Engineer: The target is an AAA domain-containing protein from the Telluria group: MAKAKKKSSEAAVFIYGPRGVGKTKNAEALMAHYGKSQALDYDHDTKPIPQDAIIFLLEPNPNFPRAIKFEDAMREAGLVE

The starting antibody Fv, numbered sequentially along each chain, is: VH: QVQLTESGPGLVAPSQSLSITCTVSGFSDDYQLDHWVRQPPGKGLEWLVVIEYSGKAYYNSALKSRLSISKDNSKSQVFLKMNSLQTDDTAMYYCARGTTIEYWGQGTTLTVSS VL: DIELTQSPATLSVTPGDSVSLSCRASQSVDDLLHWYQQKSHESPRLLIKYANELESGIPSRFSGSGSGTDFTLSINSVETEDFGMYFCQQNKNGQFTFGGGTKLEIK

Analyst: All structures and outcomes here are computed rather than measured, with each effect drawn from comparing predicted interfaces.

Engineer: The first mutant is VL Leu32→Phe in CDR-L1, where the leucine rests against target Pro65 and Arg66. Would it outcompete the starting design?

Analyst: No, it is predicted to lose. Phenylalanine meets the same residues and adds no partner, so its rigid ring probably fits less comfortably than the smaller leucine, which stays.

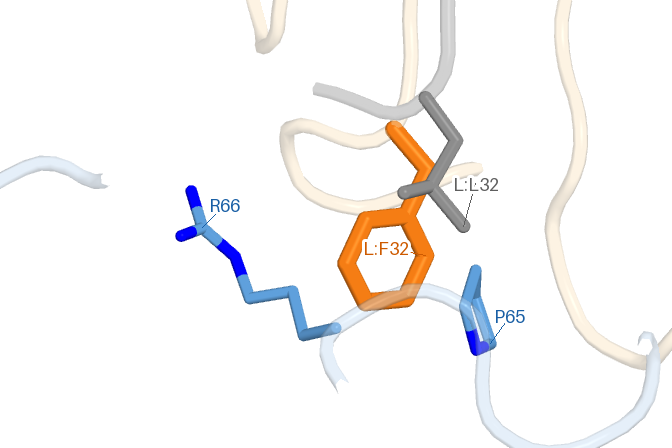
VL Leu32→Phe beside target Pro65 and Arg66, with the old side chain gray, the new one orange and target residues blue. Here and below, any dashes link polar atoms that lie close in one sampled model; a bond that most other predictions lack is treated as absent in the text.

Engineer: VH Gln32, in CDR-H1, only grazes target Pro60. What is the verdict on Gln32→Leu: tighter, looser or the same?

Analyst: About the same in the prediction, so glutamine stays. Leucine also just brushes that proline, apparently too lightly for its hydrophobicity to matter.

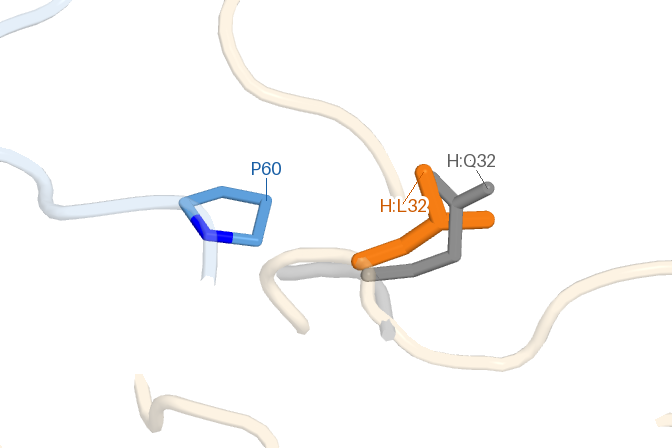
VH Gln32→Leu with target Pro60.

Engineer: VL Lys92→Asn/Gln95→Arg changes CDR-L3 residues that have no lasting contact with the target. Is that a gain or a loss for binding?

Analyst: A predicted gain, and this becomes the best design so far. Neither new residue holds on to the target. Meanwhile, target Arg66 loses its packing with VL Tyr50 and its salt bridge with VL Glu53, and the backbone hydrogen bond between VL Gly94 and target Pro62 disappears. The contacts don't explain the gain, and neither change can be credited alone.

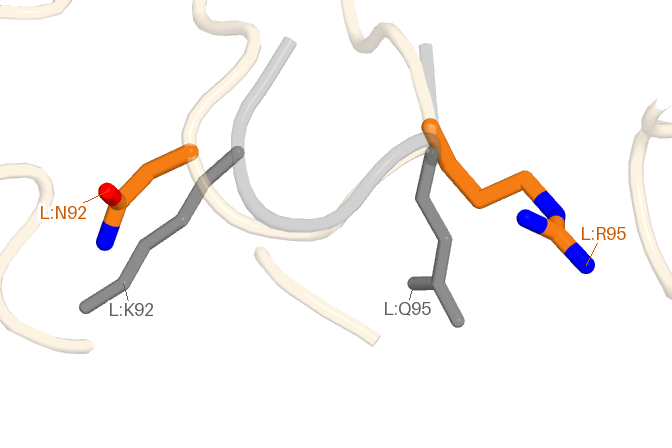
VL Lys92→Asn/Gln95→Arg, with no target residue near enough to draw.

Engineer: On that design, VL Gly94 in CDR-L3 skims target Pro62 and Asn63, and VH Gln32 still grazes target Pro60. Summarise the binding consequence of VH Gln32→Met/VL Gly94→Arg.

Analyst: Greatly reduced binding is predicted, and both changes are dropped. Methionine stays peripheral. Arginine presses against target Pro62 and Asn63 and hydrogen-bonds to the latter, while VH Glu52 loses its packing with target Glu59. A long side chain in place of glycine may shift the target loop, though this pair doesn't isolate the cause.

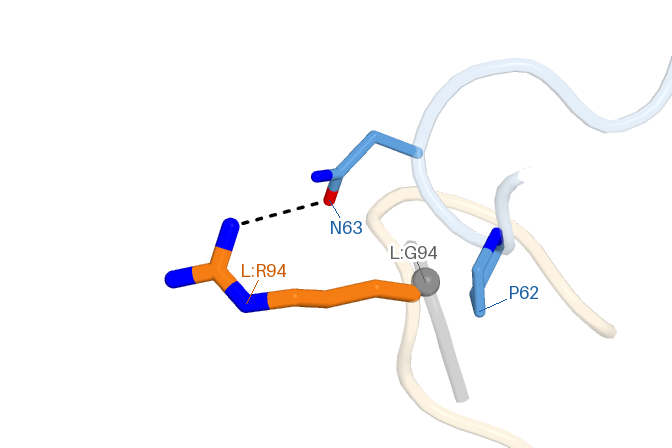
VL Gly94→Arg with target Pro62 and Asn63.

Engineer: Say we put VH Asp29→Asn into CDR-H1, where the aspartate forms a salt bridge with target Lys69. Gain, loss or no real change?

Analyst: A computed loss, so aspartate stays. Asparagine is similar in size but neutral, and keeps no stable contact. VL Glu53 picks up target Lys3, but that apparently cannot replace the charge pair.

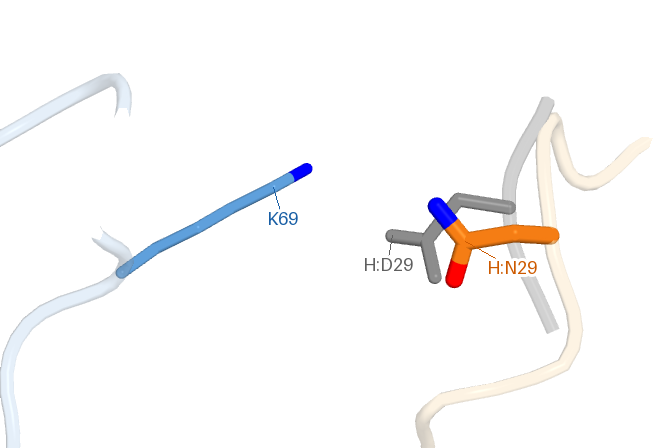
VH Asp29→Asn with target Lys69.

Engineer: Its neighbour VH Asp30 has no consistent partner on the target. Would Asp30→Lys outcompete the best design so far?

Analyst: Plausibly not; they are modelled as evenly matched, and aspartate remains. Lysine finds no partner either, which is probably why this position tolerates even a reversal of charge.

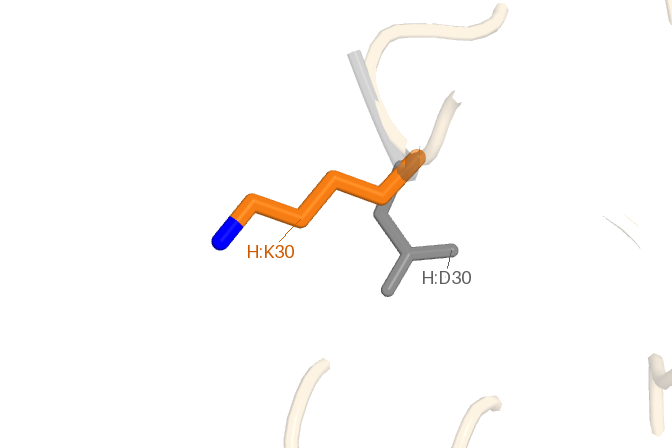
VH Asp30→Lys, with no target residue close enough to show.

Engineer: VH Tyr31, also in CDR-H1, lies against target Pro18. Does Tyr31→Met make binding tighter, looser or the same?

Analyst: Tighter, by the prediction, so methionine joins the best design so far. It keeps the contact with target Pro18 and also reaches target Glu59. Its flexible chain likely follows this surface better than a flat ring does.

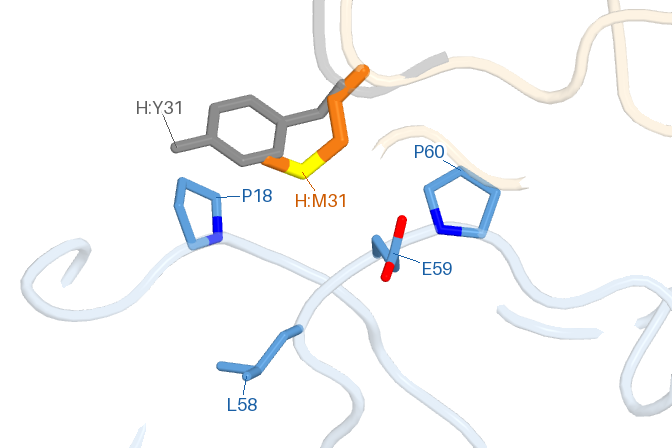
VH Tyr31→Met among target Pro18, Leu58, Glu59 and Pro60.

Engineer: Take VL Leu32→Pro/Gly94→Arg. The leucine sits against target Pro65 and Arg66, and the glycine lightly touches target Pro62 and Asn63. Do you see a gain or a loss?

Analyst: A large predicted loss, and neither change is kept. The mutant cannot be placed reliably on the target, so there are no new contacts to read. Proline may distort CDR-L1 and arginine may crowd the target loop, but their effects can't be separated.

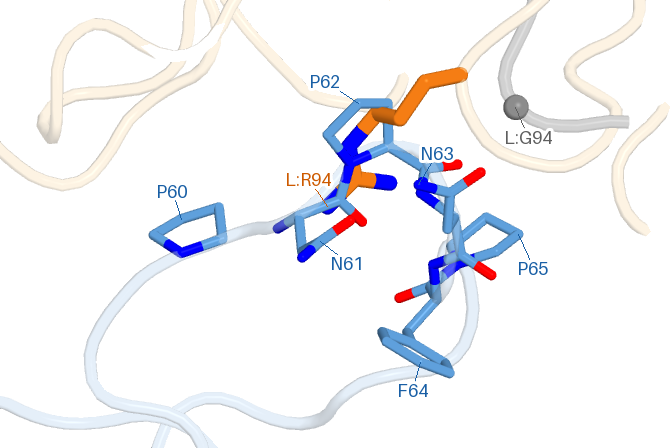
VL Gly94→Arg, with the mutant laid onto the earlier design's pose beside target Pro60 through Pro65.

Engineer: VH Met31 now contacts target Pro18 and Glu59, while VH Ser54 in CDR-H2 hydrogen-bonds to that glutamate through both backbone and side chain. Sum up what Met31→Phe/Ser54→Pro does to binding.

Analyst: Sharply reduced binding is expected, so methionine and serine stay. No trustworthy arrangement of the complex emerges. Proline has neither a backbone NH nor a hydroxyl to offer the glutamate, which makes it a reasonable suspect, but phenylalanine may contribute too.

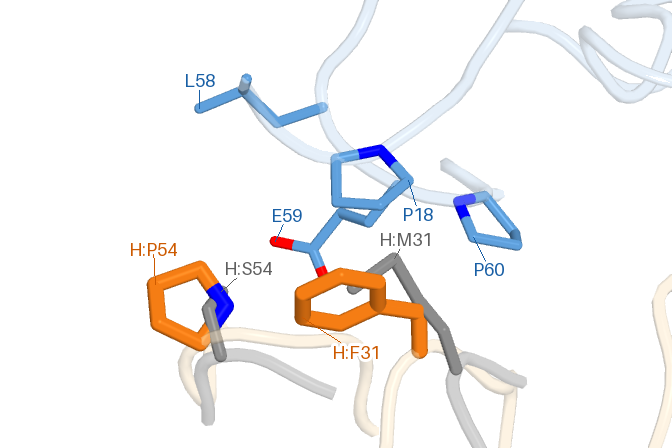
VH Met31→Phe/Ser54→Pro superimposed on the earlier design's pose, with target Pro18, Leu58, Glu59 and Pro60.

Engineer: Suppose VL Leu32→Phe goes into the best design so far, where leucine still meets target Pro65 and Arg66. Gain, loss or no real change?

Analyst: A predicted loss again, so leucine stays. The ring keeps both partners, and target Arg66 regains packing with VL Tyr50 but loses a salt bridge that it has with VL Asp30 in the best design so far. The same outcome in two backgrounds suggests that the ring itself suits this spot less well.

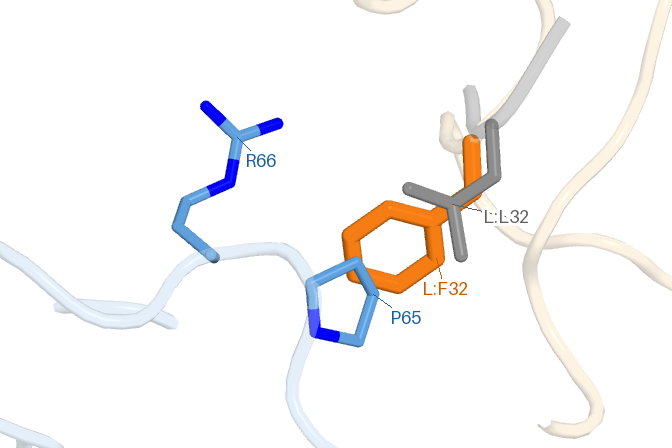
VL Leu32→Phe with target Pro65 and Arg66.

Engineer: VH Glu52, in CDR-H2, lies against target Glu59 and Pro62, putting two negative charges close together. Would Glu52→Gly beat the best design so far?

Analyst: Plausibly not; the predictions put them level, and the change is not kept. Glycine makes only faint contact with target Glu59. Relief from repulsion may be cancelled by the loss of packing.

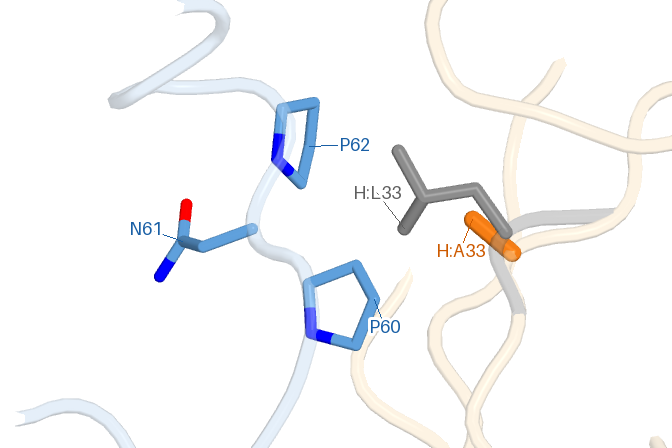
VH Leu33→Ala is a separate change, shown on the earlier design's pose with target Pro60, Asn61 and Pro62.

Engineer: VH Leu33→Ala comes paired with Lys56→Ser, in the mutant that precedes that glycine change on the same background. The CDR-H1 leucine covers target Pro60 and Pro62, and the CDR-H2 lysine just brushes target His44. Tighter, looser or the same?

Analyst: Much looser, as predicted, with no dependable placement on the target, and both changes are discarded. Alanine is probably too short to cover the prolines. The lysine's contact is marginal, but a share of the loss could still come from replacing it. This contrasts with VH Glu52→Gly, where shortening a side chain also removes an unfavourable charge.

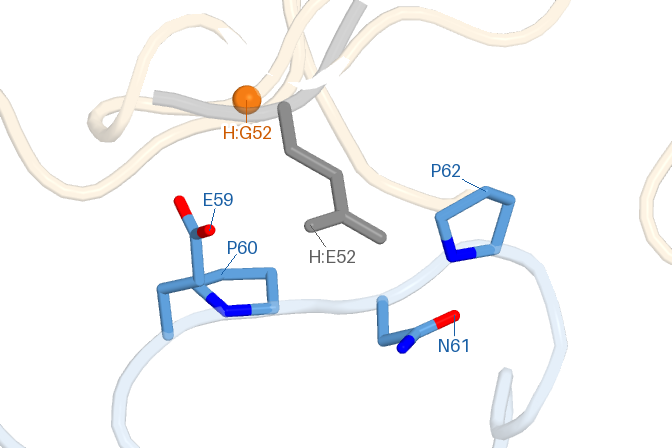
VH Glu52→Gly with target Glu59, Pro60, Asn61 and Pro62.

Engineer: VL Gly94 still only skims target Pro62 and Asn63. Is Gly94→Thr, on its own, a gain or a loss?

Analyst: Seemingly a loss in the prediction, so glycine stays. Threonine makes fuller contact with both residues, and VH Tyr58 gains a hydrogen bond to target Asn63. More contact need not mean a better fit: this loop may depend on glycine's small size or backbone freedom, which would also fit both mutants with arginine here.

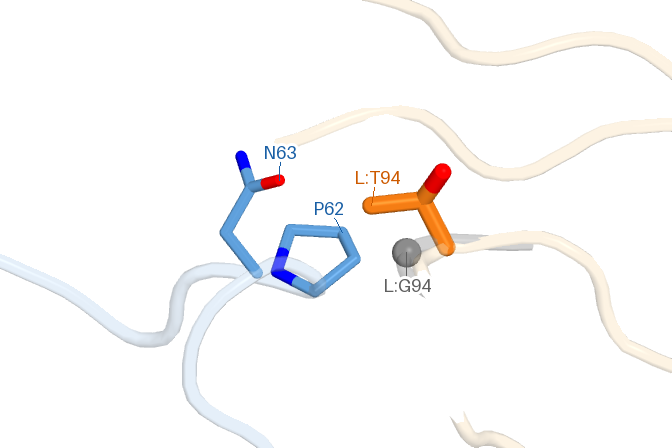
VL Gly94→Thr with target Pro62 and Asn63.

Engineer: VH Glu52 remains against target Pro62 and the like-charged target Glu59. What is the binding consequence of Glu52→Gln?

Analyst: Enhanced binding is predicted, making this the best design so far. Glutamine keeps both contacts, adds target Asn61 and hydrogen-bonds to the backbone of target Pro60, although VL Asp30 loses its salt bridge with target Arg66. Like glycine, it removes the repelling charge. Its likely advantage is that it also fills the space and supplies a hydrogen-bond donor.

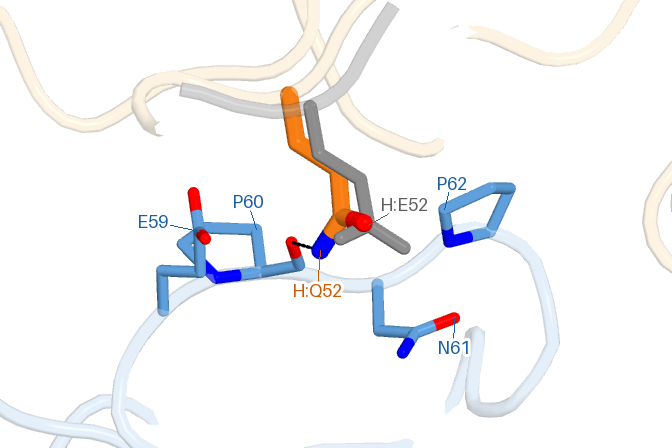
VH Glu52→Gln with target Glu59, Pro60, Asn61 and Pro62.

Engineer: Say we make VL Asp31→Glu in CDR-L1, where the aspartate forms a salt bridge with target Arg66. Gain, loss or no real change?

Analyst: No real change is predicted, and aspartate stays. Glutamate keeps the bridge, and VL Asp30 regains its own with the same arginine. Either acid seems to serve, and an extra bridge brings no evident benefit.

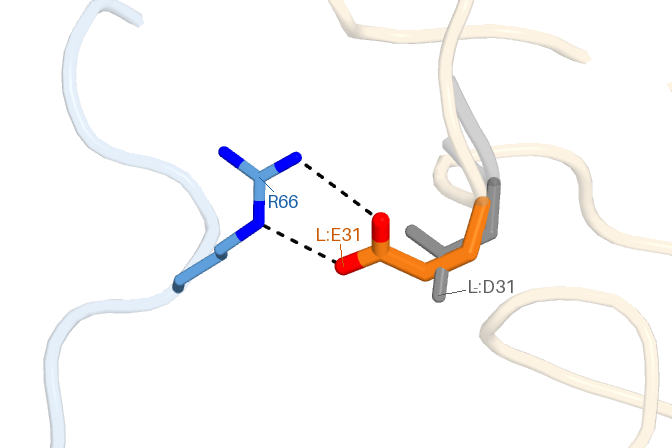
VL Asp31→Glu with target Arg66.

Engineer: Which design is best overall?

Analyst: The one carrying VH Tyr31→Met/Glu52→Gln and VL Lys92→Asn/Gln95→Arg. It is predicted to bind far better than the start, with a confidently modelled interface: VH: QVQLTESGPGLVAPSQSLSITCTVSGFSDDMQLDHWVRQPPGKGLEWLVVIQYSGKAYYNSALKSRLSISKDNSKSQVFLKMNSLQTDDTAMYYCARGTTIEYWGQGTTLTVSS VL: DIELTQSPATLSVTPGDSVSLSCRASQSVDDLLHWYQQKSHESPRLLIKYANELESGIPSRFSGSGSGTDFTLSINSVETEDFGMYFCQQNNNGRFTFGGGTKLEIK

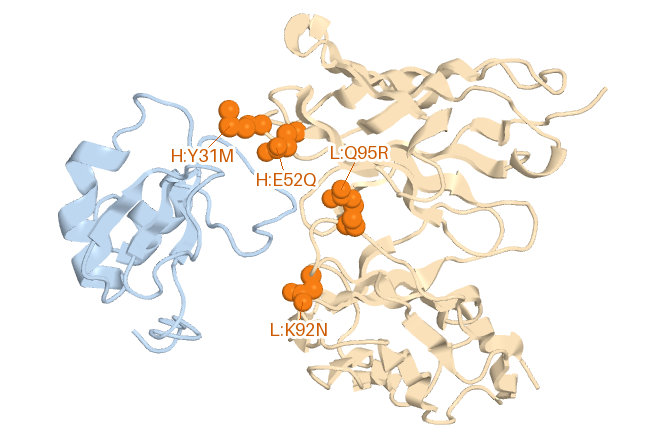
The whole final complex, with the target pale blue, the binder pale orange and side chains that differ from the start as orange spheres.

Engineer: What does this target want from a binder?

Analyst: The predictions favor a close, largely nonpolar fit around its proline-rich loop, from Glu59 to Arg66. VH Leu33, Val50 and Tyr58 and VL Phe96 surround target Pro62, while VL Leu32 and VH Thr99 meet target Pro65, whose backbone hydrogen-bonds with VL Tyr50. Flexible VH Met31 spans target Pro18, Glu59 and Pro60.

Near target Glu59, they favor neutral hydrogen-bond donors: VH Gln52, VH Ser54 and the backbone of VH Tyr53. Acids belong opposite the positive charges, with VH Asp29 facing target Lys69 and either aspartate or glutamate at VL 31 facing target Arg66.

They argue against neutralising VH Asp29, placing an acid at VH 52, putting phenylalanine at VL 32 or enlarging VL Gly94. Shortening VH Leu33 and introducing proline at VH 54 or VL 32 also look risky, though that evidence comes only from paired changes.